# Designing a minibinder against a thiol-disulfide isomerase

A lone tryptophan sits among loops and helices at this site on the target, a thiol-disulfide isomerase from Bacteroidota. The binder is a helical protein of 70 residues. Every structure and every effect on binding described here comes from computation, not experiment.

Target: MKLLSIFFLSFFLSGNTWVLDINQAESVAKENHKYILINFSGSDWCGPCIRTHKEIFEKEAFENYADKNLVLVRADFPRLKKNQLPTEQLKKNNELAVKYNPEGDFPLTVLTDEDGKVIKEWKGFPNCSSEDFVKQVTDAIR

Starting binder: RIILIILIFLDEYLDRELKRIIERRVEIKNERNDDEEDEEEDEEIIEQQELFFYYLRMRRRIRRLIKILA

Computed backbone of the complex, before any changes:
């Protein structure tokens, strides 16, 4: 049983941290002079959302760039009963959608400055490599 | 002028509907017991989620029209 605990801990040591609170994200972004990337996802029903995470966000090119340059915000809208979020998180995700995703696009990825002002949006799967996505982010900031 | 007044009333109606939908989505979460639930989708969760985004789209479009006409 101890070996299983060690393996479980190893999984949490990899990948980027996705923040669930936009106010926290803005505070961190301002302190560290970073941009904010918000992703609207349907983790248990949206195939293109799952594809975006696997092919772009979970690749080393994006992870290395994001670690240094972005605060990542996740707004998930699950449909399975077992995956429903805590009440406070549901409320925060609804508020994010009111502001940034009023058309209800899934996936939607929104790049903002540290004050939450929209710089660029990607509607649907970005249809590019992780490296190309990072280039699009760097081009939009400049 | 009559069209603008109608749009303002519609915006107020949509705002009240959005608030009601948000409250219902919270109520559903509080009512669900996930101890016995596996991988089943809840029809009401899906319906309220779709309704939430439908009313968001409508309100955004109404507000654009109000801004143009004002």
């Amino acid at each position: 049983m101890k070996l299983l605990s060690i393996f479980f801990l190893s999984f949490f040591l990899s990948g980027n941290t996705w923040v669930l609170d936009i106010n926290q994200a803005e505070s961190v972004a301002k302190e560290n002079h970073k941009y904010i990337l918000i992703n609207f996802s349907g983790s248990d029903w949206c195939g293109p959302c799952i594809r975006t995470h696997k092919e772009i966000f979970e690749k080393e090119a994006f992870e290395n760039y994001a670690d240094k340059n972005l605060v990542l915000v996740r707004a998930d809208f699950p449909r399975l009963k077992k995956n429903q979020l805590p009440t406070e998180q549901l409320k925060k995700n609804n508020e994010l959608a009111v502001k940034y995703n009023p058309e209800g696009d899934f996936p939607l990825t929104v790049l903002t400055d540290e004050d939450g002002k929209v710089i660029k949006e990607w509607k649907g799967f970005p249809n590019c490599s992780s490296e190309d996505f990072v280039k699009q982010v760097t081009d939009a900031i400049r | 002028r009559i069209i603008l007044i109608i749009l303002i009333f519609l915006d107020e109606y949509l705002d009240r509907e959005l608030k009601r939908i948000i409250e219902r989505r919270v109520e559903i979460k509080n009512e669900r017991n996930d101890d016995e639930e596996d991988e089943e989708e809840d029809e009401e969760i899906i319906e309220q989620q779709e309704l939430f985004f439908y009313y968001l789209r409508m309100r955004r479009r109404i507000r654009r029209l109000i801004k143009i006409l004002a």

Each variant edits the incumbent, the best binder so far, and is compared with it.

## The target's helical face and Lys81

Is the R32N, F52Y variant a stronger binder?

Result: Yes, it is predicted to be stronger, and becomes the incumbent. On binder helix 2, Phe52 lies against target Asn94, Ala97 and Val98. Tyr52 concentrates on Asn94 and hydrogen-bonds to its backbone, a plausible benefit of the added hydroxyl. The binder's loop residue Asn32 only grazes target Lys81, but neither edit is tested alone.

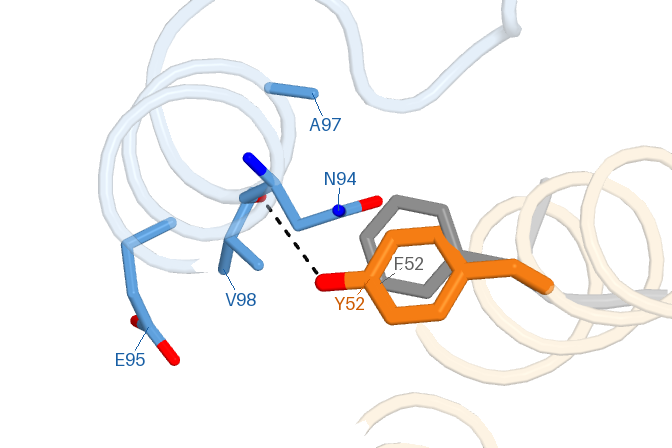
F52Y beside target Asn94, Ala97 and Val98, with the old side chain gray, the new one orange and target residues blue. Throughout, dashed lines are the polar contacts of just the one model drawn; only those that persist from model to model count as bonds in the text.

Predict the outcome of D35E with D38Q on complex formation.

Result: Complex formation is predicted to be favoured, and both edits are kept. On helix 2, position 35 makes no lasting contact either way, while Gln38 gives up Asp38's salt bridge to target Lys81. The backbones of binder Ile28 and Glu31 now hydrogen-bond to that lysine, so the gain may be indirect.

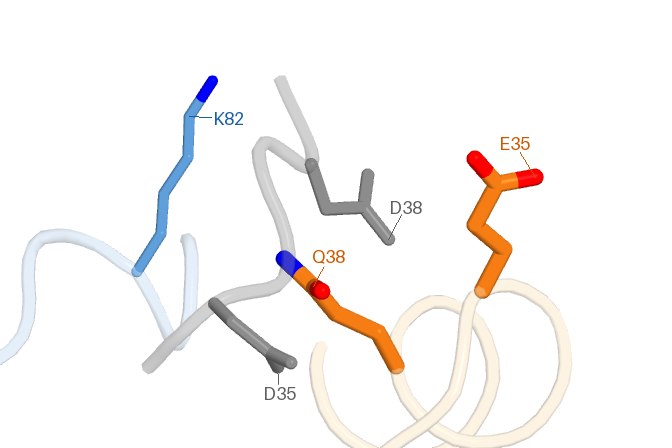
D38Q and D35E near target Lys82, with the old binder laid onto the new pose.

## The Val98–Glu103 patch and the charged rim

Could you tell me whether L56Y with R60A tends to improve or spoil binding?

Result: It spoils predicted binding badly, leaving no reliable pose. On binder helix 2, Leu56 rests on target Val98 and Pro102, and Arg60 covers Pro102 and pairs with Glu103. Tyrosine may be too bulky, or alanine too short to cover the loop.

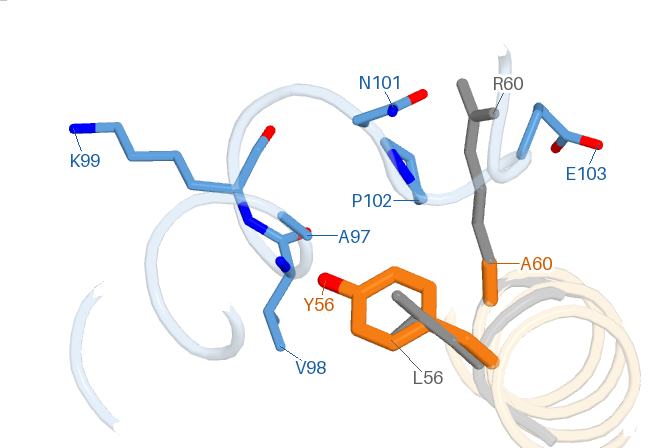
L56Y and R60A near target Val98, Pro102 and Glu103, with the variant laid onto the earlier pose.

Is the K29Q, L56A variant a stronger binder?

Result: No, it is predicted to bind about as well, and the incumbent stays. On binder helix 1, Gln29 keeps Lys29's contact with target Gln84, loses Pro86 and hydrogen-bonds to the Leu85 backbone. Ala56 merely brushes target Val98, so leucine's bulk seems dispensable in this pairing.

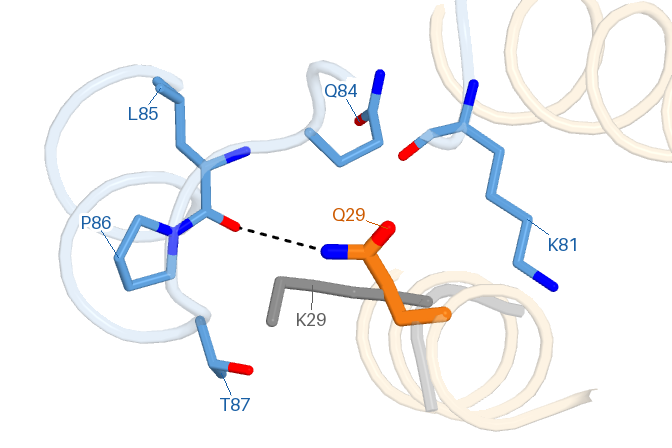
K29Q beside target Gln84, Leu85 and Pro86.

Predict the outcome of E31D, L56Q and R59Q on complex formation.

Result: It is predicted to be strongly disfavoured, with no credible complex. In the incumbent, loop residue Glu31 bonds through its backbone to target Lys81, and Arg59 skims target Val98. Polar Gln56 may suit the nonpolar Val98–Pro102 patch poorly, though any of these edits could contribute.

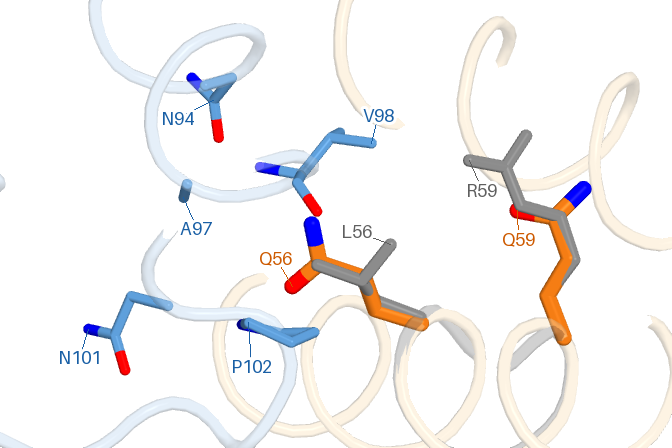
L56Q and R59Q near target Val98 and Pro102, with the variant laid onto the earlier pose.

Does N33M with E50R tend to improve or spoil binding?

Result: It spoils predicted binding severely. Binder Glu50, on helix 2, forms a salt bridge with target Arg79, which Arg50 hardly reaches. Replacing attraction with like charges is the likely cause, since Met33 in the binder's loop loses only a faint contact with target Lys81.

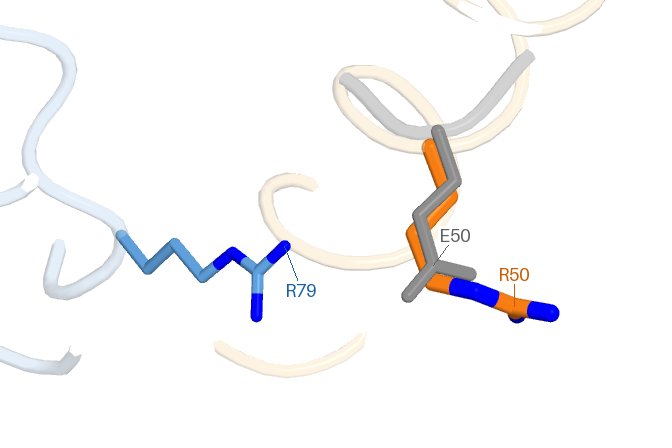
E50R beside target Arg79.

Is the K29R, N33W variant a stronger binder?

Result: No, predicted binding is about the same, and neither edit is kept. Binder Arg29 hydrogen-bonds to the backbones of target Gln84 and Leu85, and Trp33 lies against Lys81 and Gln84. However, binder Ile28 and Glu31 lose their bonds to Lys81, perhaps cancelling the gains.

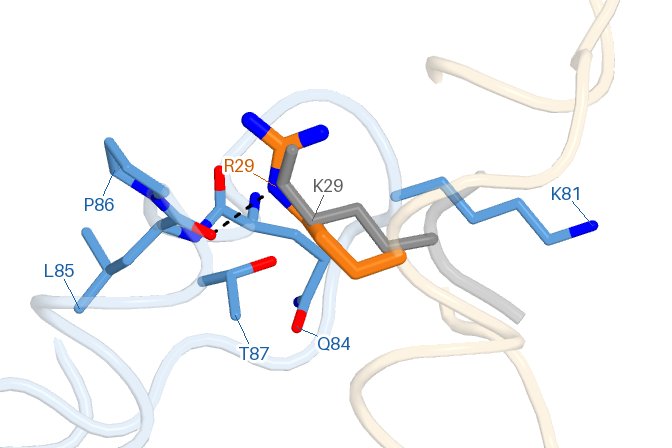
K29R beside target Gln84 and Leu85.

## The Phe77–Phe106 patch and its neighbours

Predict the outcome of I22E with F53L on complex formation.

Result: It is predicted to be disfavoured. Binder Phe53, on helix 2, nestles among target Phe77, Ala97, Gly104 and Phe106, whereas Leu53 meets Asn94 in a shifted pose. The smaller side chain probably fills that patch less well. On helix 1, Glu22 also loses most of Ile22's packing against target Lys91 and Asn94.

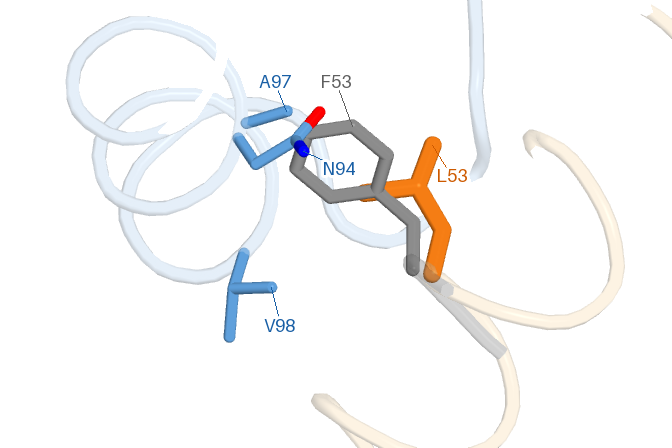
F53L near target Asn94, Ala97 and Val98, with the old binder laid onto the new pose.

Would you say R25N with V26F improves or spoils binding?

Result: It greatly spoils predicted binding, and no dependable pose emerges. On binder helix 1, Arg25 hydrogen-bonds to target Gln84 and leans on Leu90, while Val26 meets Thr87. Asparagine may lack the reach, and phenylalanine may crowd the threonine.

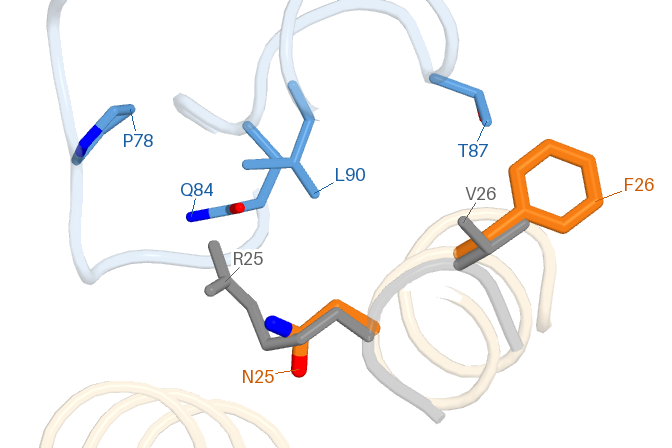
R25N and V26F near target Gln84, Thr87 and Leu90.

Is the E41K, I45A, F53L variant a stronger binder?

Result: No, it is predicted to be far weaker, without a settled pose. On binder helix 2, Glu41 pairs with target Lys81, and Ile45 lies across Arg79, Lys81 and Gln84. Charge reversal and reduced packing plausibly compound the loss of the ring at binder position 53.

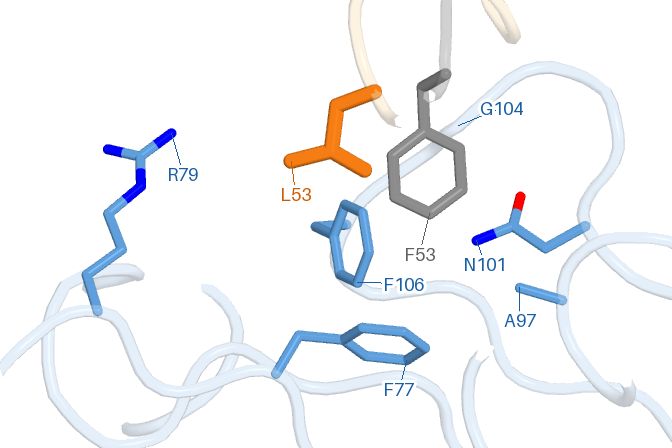
F53L near target Phe77, Ala97, Gly104 and Phe106.

Predict the outcome of E31D with Y52R on complex formation.

Result: It is predicted to be heavily disfavoured, with no trustworthy pose. Flexible, charged arginine may be a poor replacement for binder Tyr52's ring against target Asn94. Yet E31D, which shortens a loop side chain near target Lys81, also appears in an earlier failed variant and could be responsible.

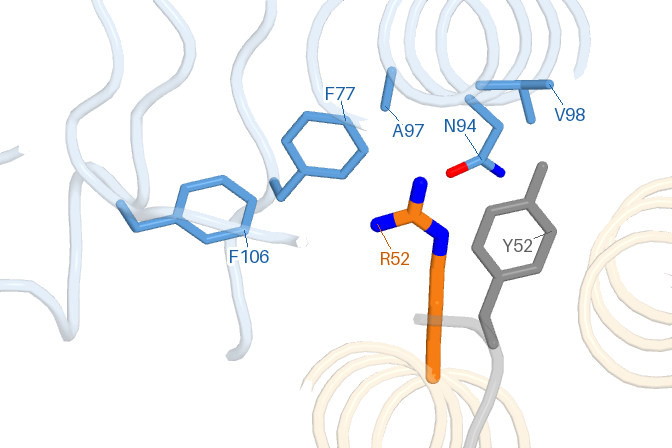
Y52R near target Asn94, Ala97 and Val98.

Please say whether I22L with D42E tends to improve or spoil binding.

Result: It tends to spoil predicted binding. Binder Leu22 adds target Leu90 to its partners. On helix 2, Glu42 retains Asp42's contact with target Leu80 and its bond to the Lys81 backbone, and adds packing on Lys81. These contacts do not explain the decline.

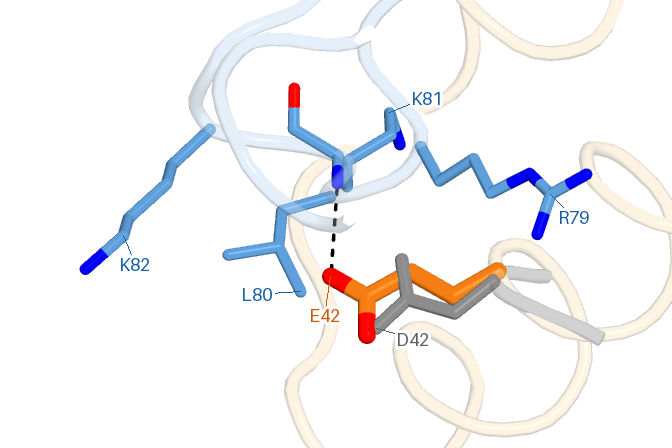
D42E beside target Leu80 and Lys81.

Is the Q38E, Y52D variant a stronger binder?

Result: No, it is predicted to be much weaker and finds no clear pose. Binder Gln38 has no lasting target contact to lose, so suspicion falls on Asp52, which puts a short, charged group where a ring meets target Asn94.

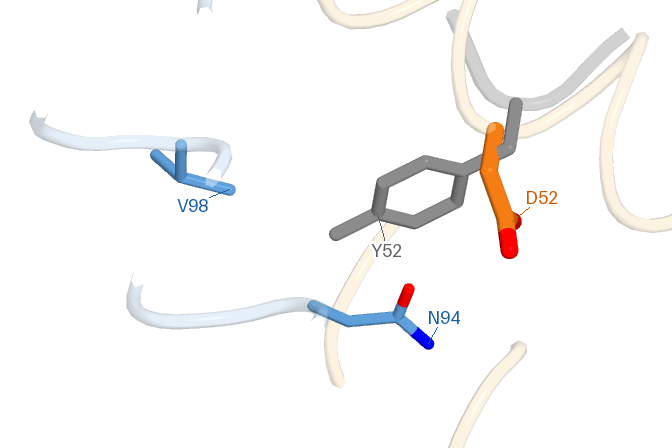
Y52D near target Asn94 and Val98.

## The Pro102 loop and the Lys81 flank

Predict the outcome of R59F with R60F on complex formation.

Result: It is predicted to be sharply disfavoured, with no convincing complex. Binder Arg59 contributes little contact, but Arg60 pairs with target Glu103. Phenylalanine offers that carboxylate no polar partner, which may account for the loss.

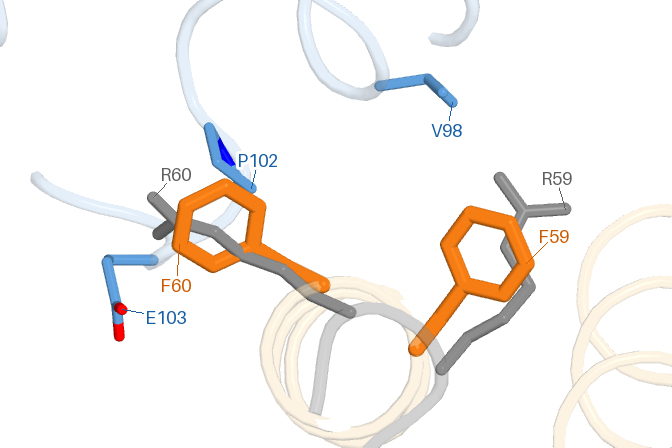
R59F and R60F near target Val98, Pro102 and Glu103.

Does K29E with F53W tend to improve or spoil binding?

Result: It spoils predicted binding markedly, and the pose becomes uncertain. Tryptophan may overfill binder Phe53's place between target Phe77 and Phe106. Glu29 also reverses the binder's charge beside target Gln84, so the blame cannot be assigned.

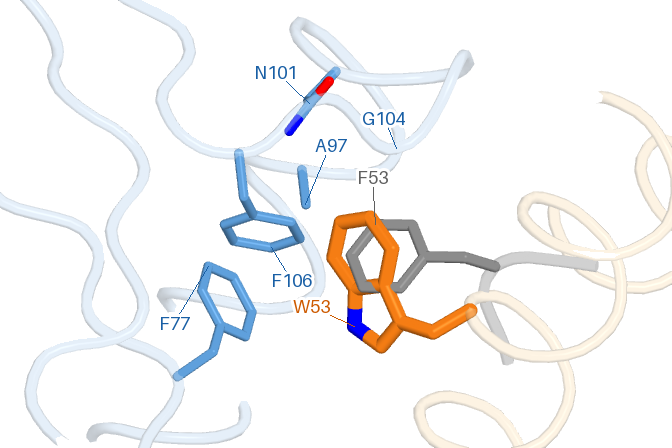
F53W near target Phe77, Ala97, Gly104 and Phe106.

Is the E41L, I45A, R57L variant a stronger binder?

Result: No, it is predicted to be far weaker, with no well-defined pose. Binder Leu41 cannot form a salt bridge with target Lys81, and Ala45 offers little packing. Leu57 replaces a helix 2 arginine that lies along target Glu103 and hydrogen-bonds to its backbone. Any of these losses could matter.

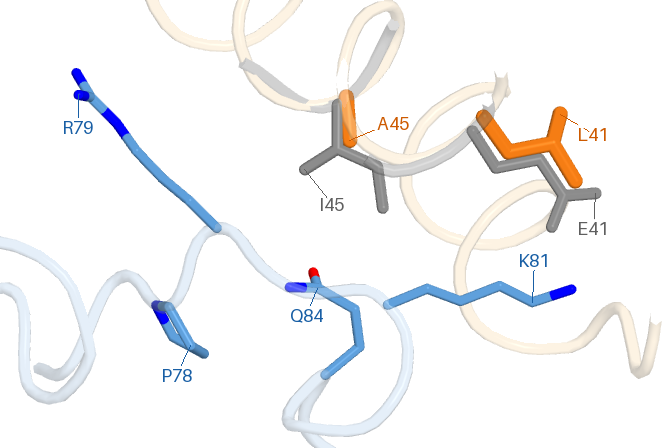
I45A and E41L near target Arg79, Lys81 and Gln84, with the variant laid onto the earlier pose.

Predict the outcome of E37D, E41D and R60H on complex formation.

Result: It is predicted to be favoured, and this variant becomes the incumbent. Binder position 37 still has no lasting contact, and Asp41 preserves the salt bridge to target Lys81. His60 trades its predecessor's salt bridge for packing on both target Pro102 and Glu103, which may suit a compact, polar ring. Binder Gln49 and Arg57 gain bonds to the target's backbone, but no single edit can be credited.

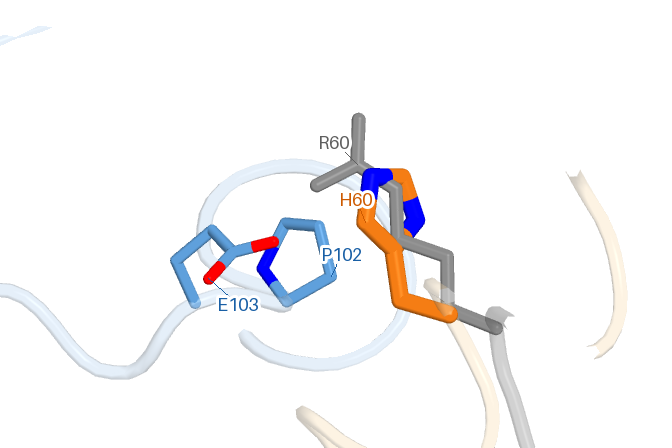
R60H beside target Pro102 and Glu103.

## What this target wants

The best design carries R32N, D35E, E37D, D38Q, E41D, F52Y and R60H. It has a confidently modelled interface and is predicted to bind far better than the starting binder.

Final binder: RIILIILIFLDEYLDRELKRIIERRVEIKNENNDEEDQEEDDEEIIEQQELYFYYLRMRHRIRRLIKILA

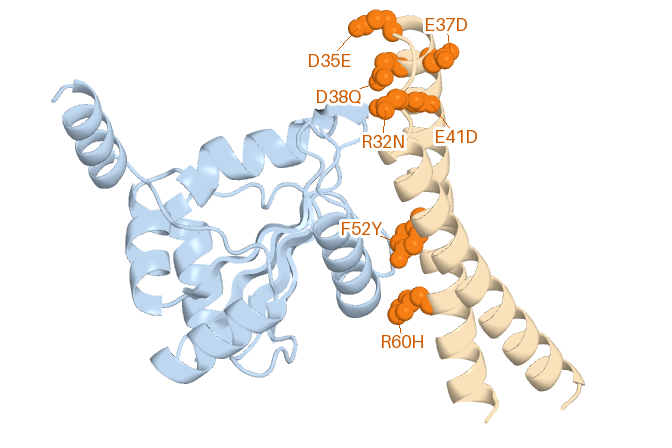
The final complex, with the target pale blue, the binder pale orange and side chains that differ from the start as orange spheres.

Because the edits come in groups, advice on single positions is inference. At the centre, the predictions favour binder Phe53 against target Phe77 and Phe106, Tyr52 against Asn94, and a modest nonpolar side chain at 56 near Val98.

Around this core, they favour acids at binder positions 41 and 50, facing target Lys81 and Arg79, with Ile45 and Asp42 packed alongside. At the target's Pro102–Glu103 loop, they favour binder Arg57 and histidine or arginine at 60. On helix 1, they favour keeping Ile22, Arg25 and Val26, while position 29 accepts lysine, glutamine or arginine.

The predictions argue against positive charges facing the target's basic rim, charged replacements at 52, resizing Phe53, and purely nonpolar residues at 60. Extra contacts alone do not ensure better predicted binding.